Designing a minibinder against a GPP34 family phosphoprotein

A protein surface that mixes charged and nonpolar side chains poses a chemical problem: a binder must cover the oily groups without stranding charges or backbone polar groups away from water. The site considered here, on a GPP34 family phosphoprotein from Actinomycetes, is such a surface, with arginines, lysines and hydrophobic residues spread over helices and loops.

The target sequence is MSTAEDFLLLVTDPDSGRARVGSMKSDAVFGGAILFDLVAAGRLALDAAGRKPRVVVVDYARVDDPVVQAAFERVRNRGRQTPQSTVTQLGKKARQHLYAALTAKGSVRPRHEKALGLFPLTRHDILDTGRRDNLLARVRAVLLLDQPADAETGPLVGLLAAADLTTLFVDKADRKKAKARAKIVAEGDWASEGVRDAIQAAQGAMTAAIVGASIVGTAGG

The starting design, an 87-residue minibinder, is SKEEQIADLLEVADEVAKNYQKYIVKKLKKNGGSSPELDKLYEYIFDPDDEDDDDDDDGPYAIKSDADYIRNMREILDALEAVLNSN

Predicted complex (target, then binder):
């Protein structure tokens, strides 16, 4: 299970089957998650030489995860790109491809519905409830009980912070605490240098891509 | 529940808005629009290495015209109004 797959599993609501990431930021969010996977795997790196950071390929080798590999192939030969550009390319249809991979693994099942009997929507029933519930409990413990982040929870907390989604998992009274904790975890002092670099690359790139998508939406109206 | 119905309608509205963004950027490009910002945004939305990428999804919220957008938003707003006025 890639971090991007675990992240999608985590943000899928077990009752409604809704992905709790809005359509407008979905590509940026899941592109950022895939960027994390590729940096952590040593394929991409953020080159901060000079004033304008760029994403570079440091190893062309194939990765095992089919969704991450297919996304890597779309960016692998494009030269040095901005983090925003990279995340947008990685994130193209990423939610659909990640759900298809989770479906193929038996972790979720698609369910086609019509909201109010009128509006077709696709939901995903969670089949691997054990993994999702375990991830959620551990992420909540990091956010609310000061449990140390580890190699599995730390990246998920970092991605939640970057996507502004920490509030999905905490009560209103705990939101300030959880946001502050997630910011500390996302600094990556608990992590190896490679994992810290991956979190920081994903956060910066995801934020820039979300802002870019919002600007076009308003200009188009 | 009422809350679930509102959440579903907002999700539909988000999908319509995303597809209208794609339509607008494609239309501006085809009408001879050319700027560094527009060209970069077109590449973000449409992968130049994927020829099938110029085919918009044929899903229920595909937007091929301004009229498609207006029709979808009118239906969504009518449904939202009905939900908000229900007990």
């Amino acid at each position: 299970m890639s971090t991007a797959e675990d992240f999608l599993l985590l943000v899928t609501d077990p009752d409604s089957g809704r992905a709790r990431v809005g359509s407008m930021k979905s590509d940026a969010v899941f592109g950022g998650a895939i960027l994390f996977d590729l940096v952590a795997a040593g394929r991409l790196a953020l080159d901060a030489a000079g004033r304008k950071p760029r994403v570079v390929v440091v190893d062309y080798a194939r990765v095992d995860d089919p969704v991450v590999q297919a996304a890597f192939e779309r960016v692998r030969n494009r030269g040095r790109q901005t983090p925003q550009s990279t995340v947008t390319q990685l994130g193209k249809k990423a939610r659909q491809h990640l759900y298809a991979a989770l479906t193929a693994k038996g972790s979720v099942r698609p369910r086609h519905e019509k909201a109010l009997g009128l509006f077709p929507l696709t939901r995903h029933d969670i089949l691997d409830t054990g993994r999702r519930d375990n991830l959620l409990a551990r992420v909540r413990a990091v956010l609310l009980l000061d449990q140390p982040a580890d190699a599995e929870t730390g990246p998920l907390v970092g991605l939640l912070a970057a996507a502004d989604l920490t509030t999905l998992f905490v009560d209103k009274a705990d939101r300030k605490k959880a946001k502050a904790r997630a910011k500390i975890v996302a600094e990556g002092d608990w992590a190896s240098e490679g994992v810290r670099d991956a979190i920081q690359a994903a956060q910066g790139a995801m934020t820039a891509a979300i802002v870019g998508a919002s600007i076009v939406g308003t200009a188009g109206g | 529940s009422k809350e679930e119905q509102i959440a579903d309608l907002l999700e539909v509205a988000d999908e319509v808005a995303k597809n209208y963004q794609k339509y607008i950027v494609k239309k501006l490009k085809k009408n001879g629009g050319s700027s560094p910002e527009l060209d970069k945004l077109y590449e973000y939305i449409f992968d130049p290495d994927d020829e099938d990428d110029d085919d918009d999804d044929d899903g229920p919220y595909a937007i091929k015209s301004d009229a498609d957008y207006i029709r979808n938003m009118r239906e969504i707003l009518d449904a939202l109004e009905a939900v908000l006025n229900s007990n």

All structures and binding effects described here come from prediction, not measurement. Every change is made in the binder, and each mutant is built from and compared with the best design so far.

1. The L9Y, D47E mutant is predicted to be a far worse binder than the starting design. Originally, L9 in helix 1 lies against target L116 and F119, while the loop residue D47 forms a salt bridge with target R78. The mutant cannot be placed reliably on the target. Tyrosine may fit poorly where leucine sat, but the effects of the two changes cannot be separated. Neither is kept.

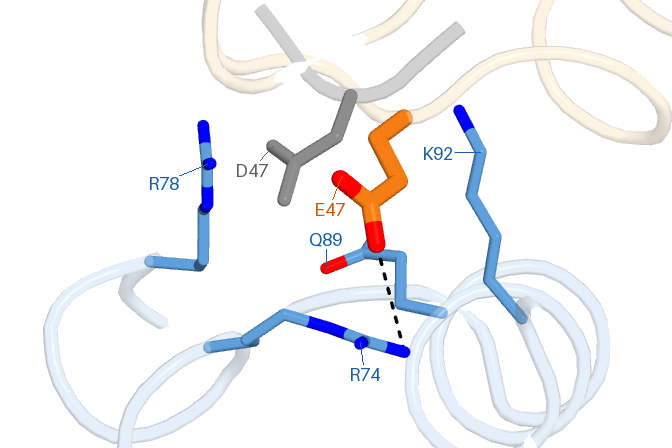
D47E is shown near target R74, R78, Q89 and K92, with the old side chain gray, the new one orange and target residues blue. Each close-up shows one of several predicted models, with close polar atoms joined by dashes; the description keeps to bonds found in a majority of the models.

2. The next change is Y61F, which diminishes predicted binding. In a binder loop, Y61 rests on target F119 and P120 and hydrogen-bonds to the P120 backbone. Phenylalanine preserves the packing but lacks the hydroxyl. Losing that hydrogen bond probably outweighs the packing gained elsewhere, and tyrosine stays.

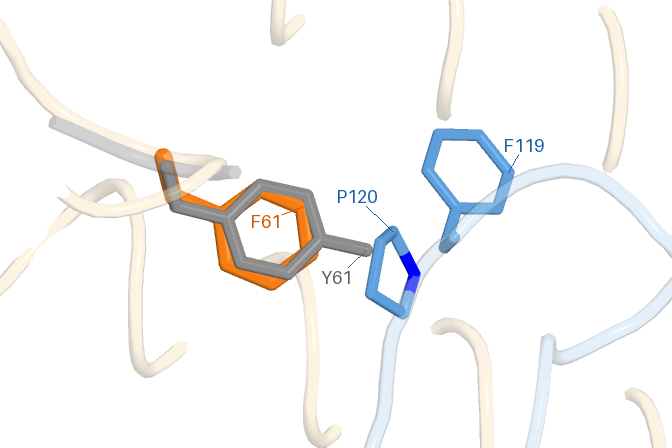
Y61F is shown beside target F119 and P120.

3. The Q21A mutant is computed to bind neither more strongly nor more weakly. Glutamine and alanine at this helix 1 position both touch target V216, suggesting that the amide contributes little. New contacts elsewhere bring no net benefit, and the starting design remains in place.

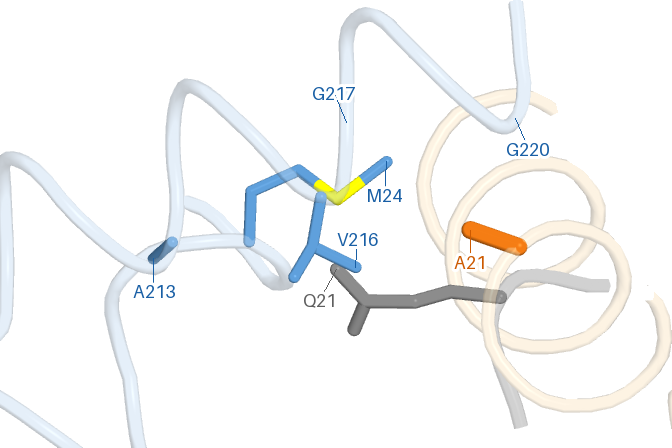
Q21A is shown with target M24, A213 and V216.

4. With A7K and D14E in place, the modelled binder engages the target better. In helix 1, D14 only grazes target G22, S23 and M24, whereas E14 packs against them and hydrogen-bonds to the backbone of S23 and M24. K7 lies against target R18, which alanine hardly reached, although this brings like charges together. Glutamate's extra methylene plausibly supplies useful reach, but neither change is tested alone. Both are carried forward.

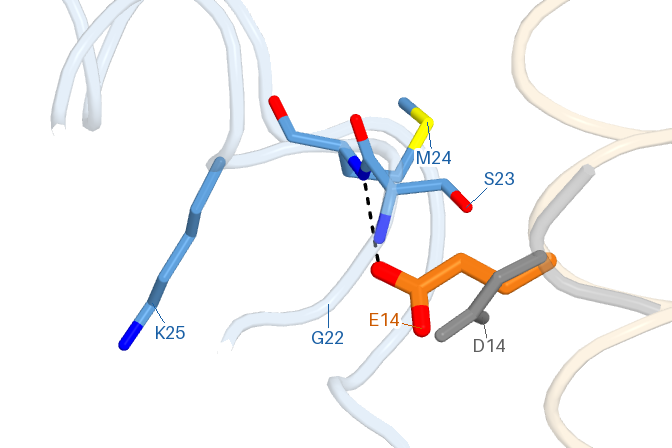
D14E is shown beside target G22, S23, M24 and K25.

5. In the prediction, the E43D, D49E mutant looks no better or worse than the best design so far. E43 in helix 2 merely brushes target T88, and D43 makes no lasting contact. In the binder's loop, E49 retains the salt bridge that D49 makes with target R78, so either acid seems to serve. The changes are set aside.

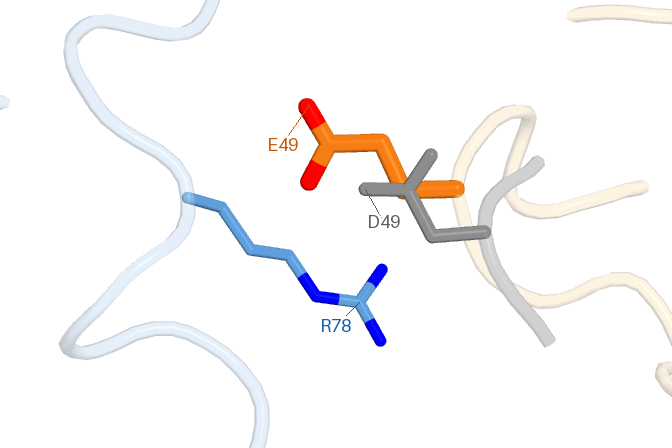
D49E is shown with target R78.

6. Here K7E and K18Y are examined, and expected binding is essentially unaffected. E7 removes the positive charge beside target R18 but scarcely touches it. Binder Y18 keeps the packing on target S23 and M24 while giving up lysine's salt bridge to target D27. Other losses include the bridge from binder E4 to target R18. Relieved repulsion may offset the lost contacts, and neither change is retained.

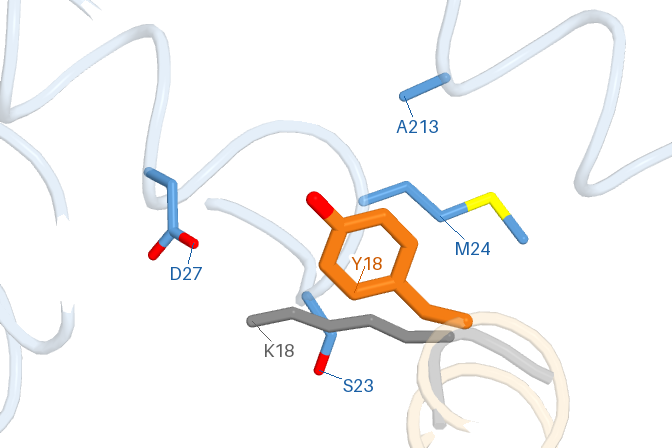
Binder K18Y is shown with target S23, M24, D27 and A213.

7. The Q21N mutant has about the same predicted strength as the best design so far. There, Q21 only skims target M24 and A213, while N21 settles against target V216, G217 and G220. Extra contact need not mean extra affinity, and glutamine stays.

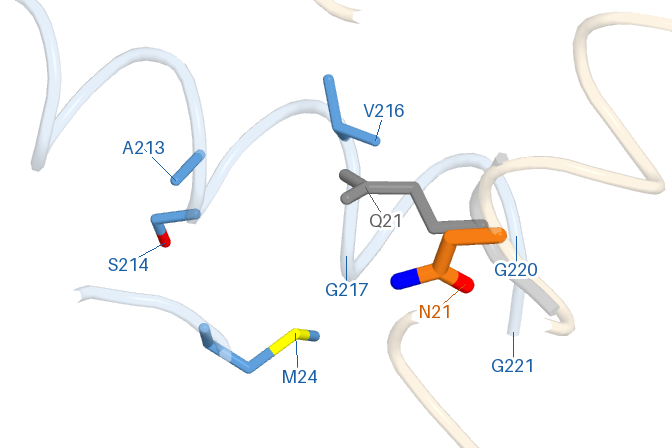
Q21N is shown near target M24, A213, V216, G217 and G220.

8. With E11K in place, the binder is predicted to engage the target far worse. E11 in helix 1 forms salt bridges with target R18 and R123 and leans on target L121. No dependable bound arrangement emerges for the mutant. The likely cause is that lysine turns attraction to these arginines into repulsion, and the change is rejected.

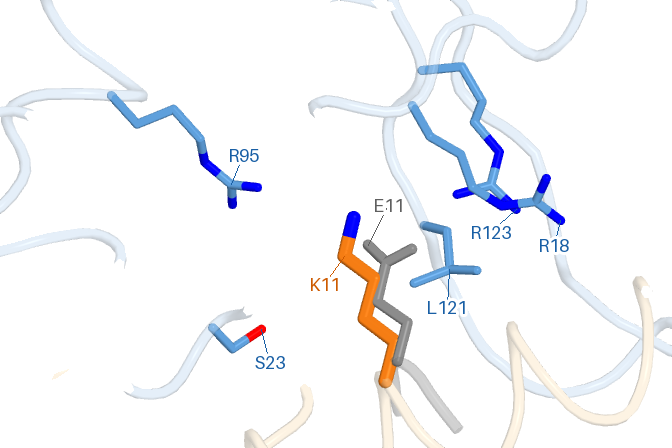
E11K is shown with target R18, R95, L121 and R123.

9. The E4V, K7Y mutant looks like a worse binder in the model. E4 pairs with target R18 and K7 lies against it, but neither replacement holds a steady contact. Binder D49 also loses its bridge to target R78, while binder D47 gains a hydrogen bond to target Q89. Mutant 6 lost the E4 bridge without a net penalty, so that loss alone may not explain this result. Both changes are dropped.

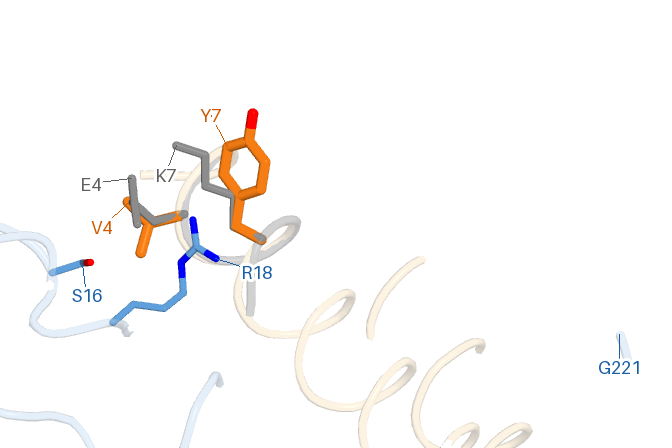
K7Y and E4V are shown with target S16, R18 and G221.

10. The pair E4I and D8I diminishes computed binding. D8 in helix 1 bridges to target R18 and R123 and packs against target A115 and L121. I8 keeps only the A115 contact, and I4 loses the bridge to R18. Isoleucine cannot compensate an arginine's charge, which probably accounts for the decline, though each change's share is unknown. Both acids stay.

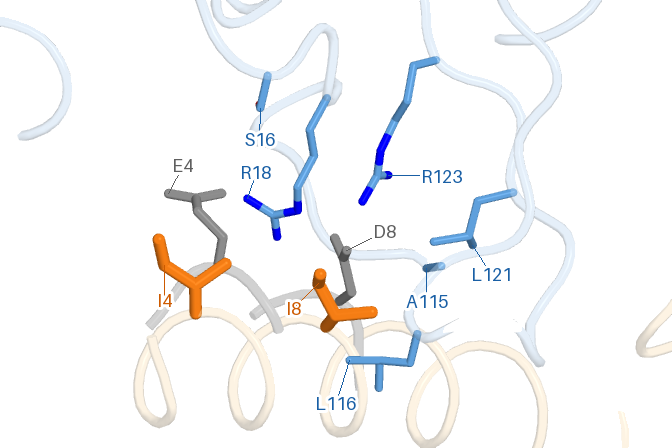
D8I and E4I are shown with target R18, A115, L121 and R123.

11. The I45F mutant is predicted to be the stronger binder. I45 in helix 2 has no consistent contact with the target, whereas F45 reaches target M24, whose flexible, nonpolar side chain suits an aromatic partner. Neighboring binder Y44 also gains a hydrogen bond to the M24 backbone. These gains appear to outweigh some packing lost elsewhere, and I45F joins the best design so far.

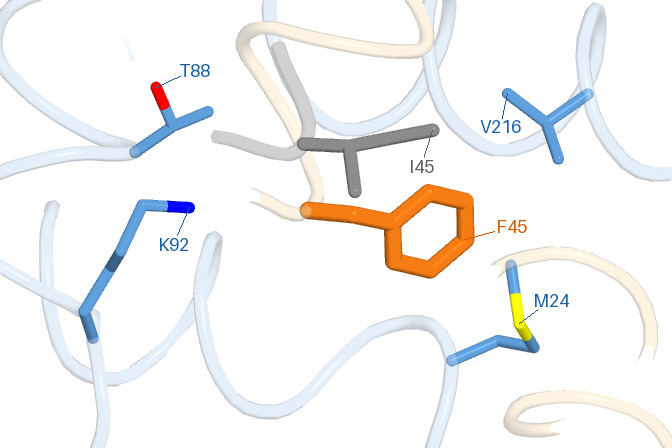
I45F is shown with target M24, T88, K92 and V216.

12. With E11R and P48E in place, modelled engagement is far worse. R11 forfeits glutamate's bridges to target R18 and R123, and although it hydrogen-bonds to the backbone of target A19, it sits near the like charge of target R95. In the binder's loop, P48 has no steady contact, and E48 just grazes target R78 and Q81. P48E may contribute, but the parallel with E11K points to charge reversal. Neither change is kept.

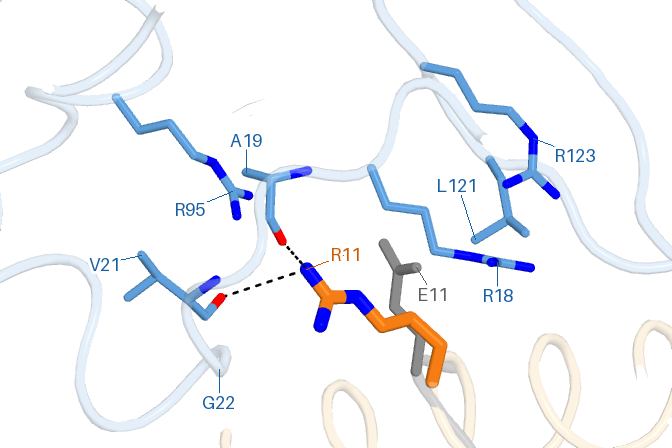
E11R is shown with target R18, A19, R95 and R123.

13. The E15N, Q21L mutant looks neither better nor worse in predicted binding. N15 in helix 1 preserves the hydrogen bond that E15 makes to target S23, so a neutral polar group may suffice. L21 trades glutamine's contact with target V216 for a glancing one with target M24, again suggesting a tolerant position. The best design so far is unchanged.

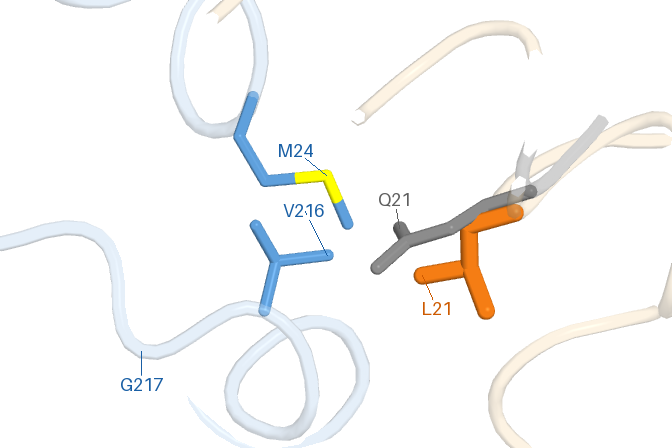
Q21L is shown with target M24, V216 and G217.

14. Here A17Q and P48E are examined, and they reduce expected binding. Neither alanine nor glutamine at position 17 in helix 1 holds a contact with the target. P48 has none either, and E48 only brushes target R78 and S85. The contacts do not explain the decline, and the pair is discarded.

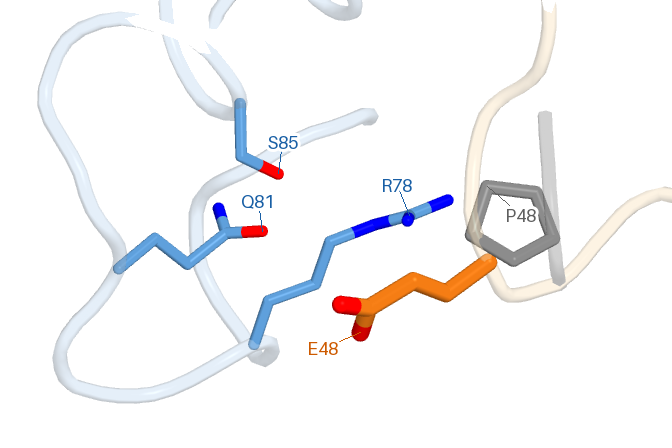
P48E is shown near target R78, Q81 and S85.

15. The F46V, D57E mutant is computed to bind more strongly. Neither original loop residue contacts the target steadily. V46 lightly touches target K92, while E57 forms a salt bridge with target K93. Binder D47 also gains a bridge to target R74, and binder E14 shifts its packing from target S23 to M24. Better charge pairing is a plausible reason, though the credit cannot be divided. Both changes are carried forward.

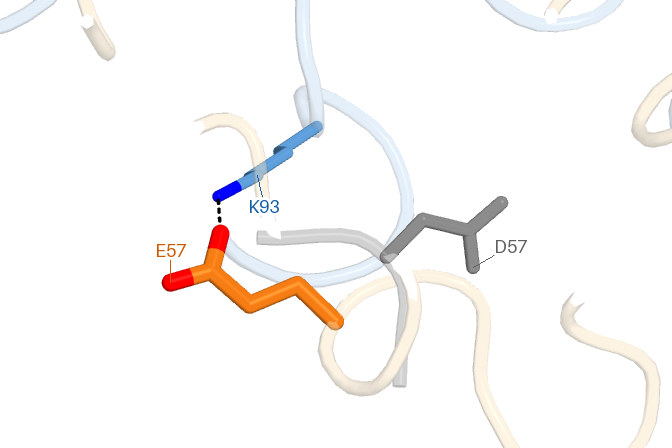
D57E is shown with target K93.

16. With Y44W in place, the target is predicted to be engaged far worse. Y44 in helix 2 hydrogen-bonds to the backbone of target M24 and A28 and nestles among target D27, A28, T88, A213 and I215. W44 loses those hydrogen bonds and lies against target Q84, A209 and A213, while binder E43, F45 and D47 also lose contacts. The larger ring, lacking a hydroxyl, probably cannot occupy the same niche. Tyrosine stays.

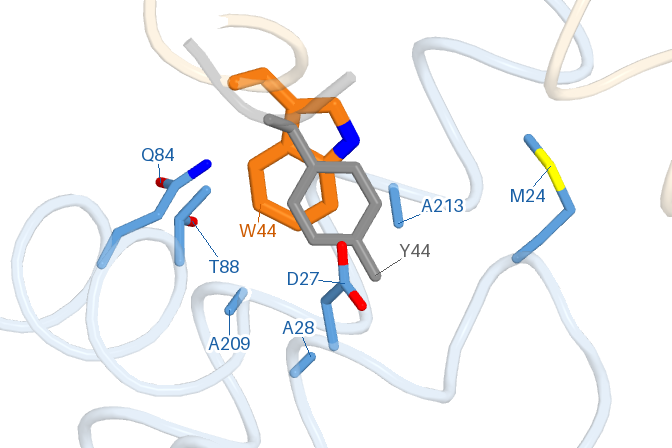
Y44W is shown with target M24, D27, A28, Q84, T88, A209 and A213.

The best design overall is mutant 15, which carries A7K, D14E, I45F, F46V and D57E. It is predicted to bind far better than the starting design, and its interface is modelled with confidence.

Its sequence is SKEEQIKDLLEVAEEVAKNYQKYIVKKLKKNGGSSPELDKLYEYFVDPDDEDDDDDEDGPYAIKSDADYIRNMREILDALEAVLNSN

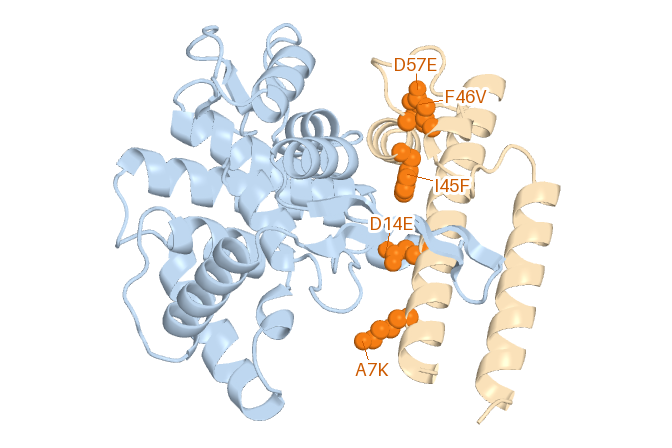
The final complex is shown with the target pale blue, the binder pale orange and the side chains that differ from the start as orange spheres.

The predictions favor a binder that meets the target's basic residues with acids. In helix 1, E11 is the clearest case, joined by D8 opposite target R18 and R123. In the binder's loop, D47 and D49 face target R74, D49 also reaches target R78, and D50 and E57 face target K93. Glutamate at binder position 14 reaches the backbone of target S23 and M24, although it, like E57, is favored only as part of a pair of changes.

The models also favor binder tyrosines at 44 and 61, which combine packing with hydrogen bonds to the target's backbone, and phenylalanine at 45 against target M24. Nonpolar binder residues L9, V12, I76 and A79 cover the patch around target F119. Binder position 21 tolerates several side chains, none with a clear gain. The predictions argue against a positive charge at 11, tryptophan at 44, phenylalanine at 61, isoleucines at both 4 and 8, and L9Y combined with D47E.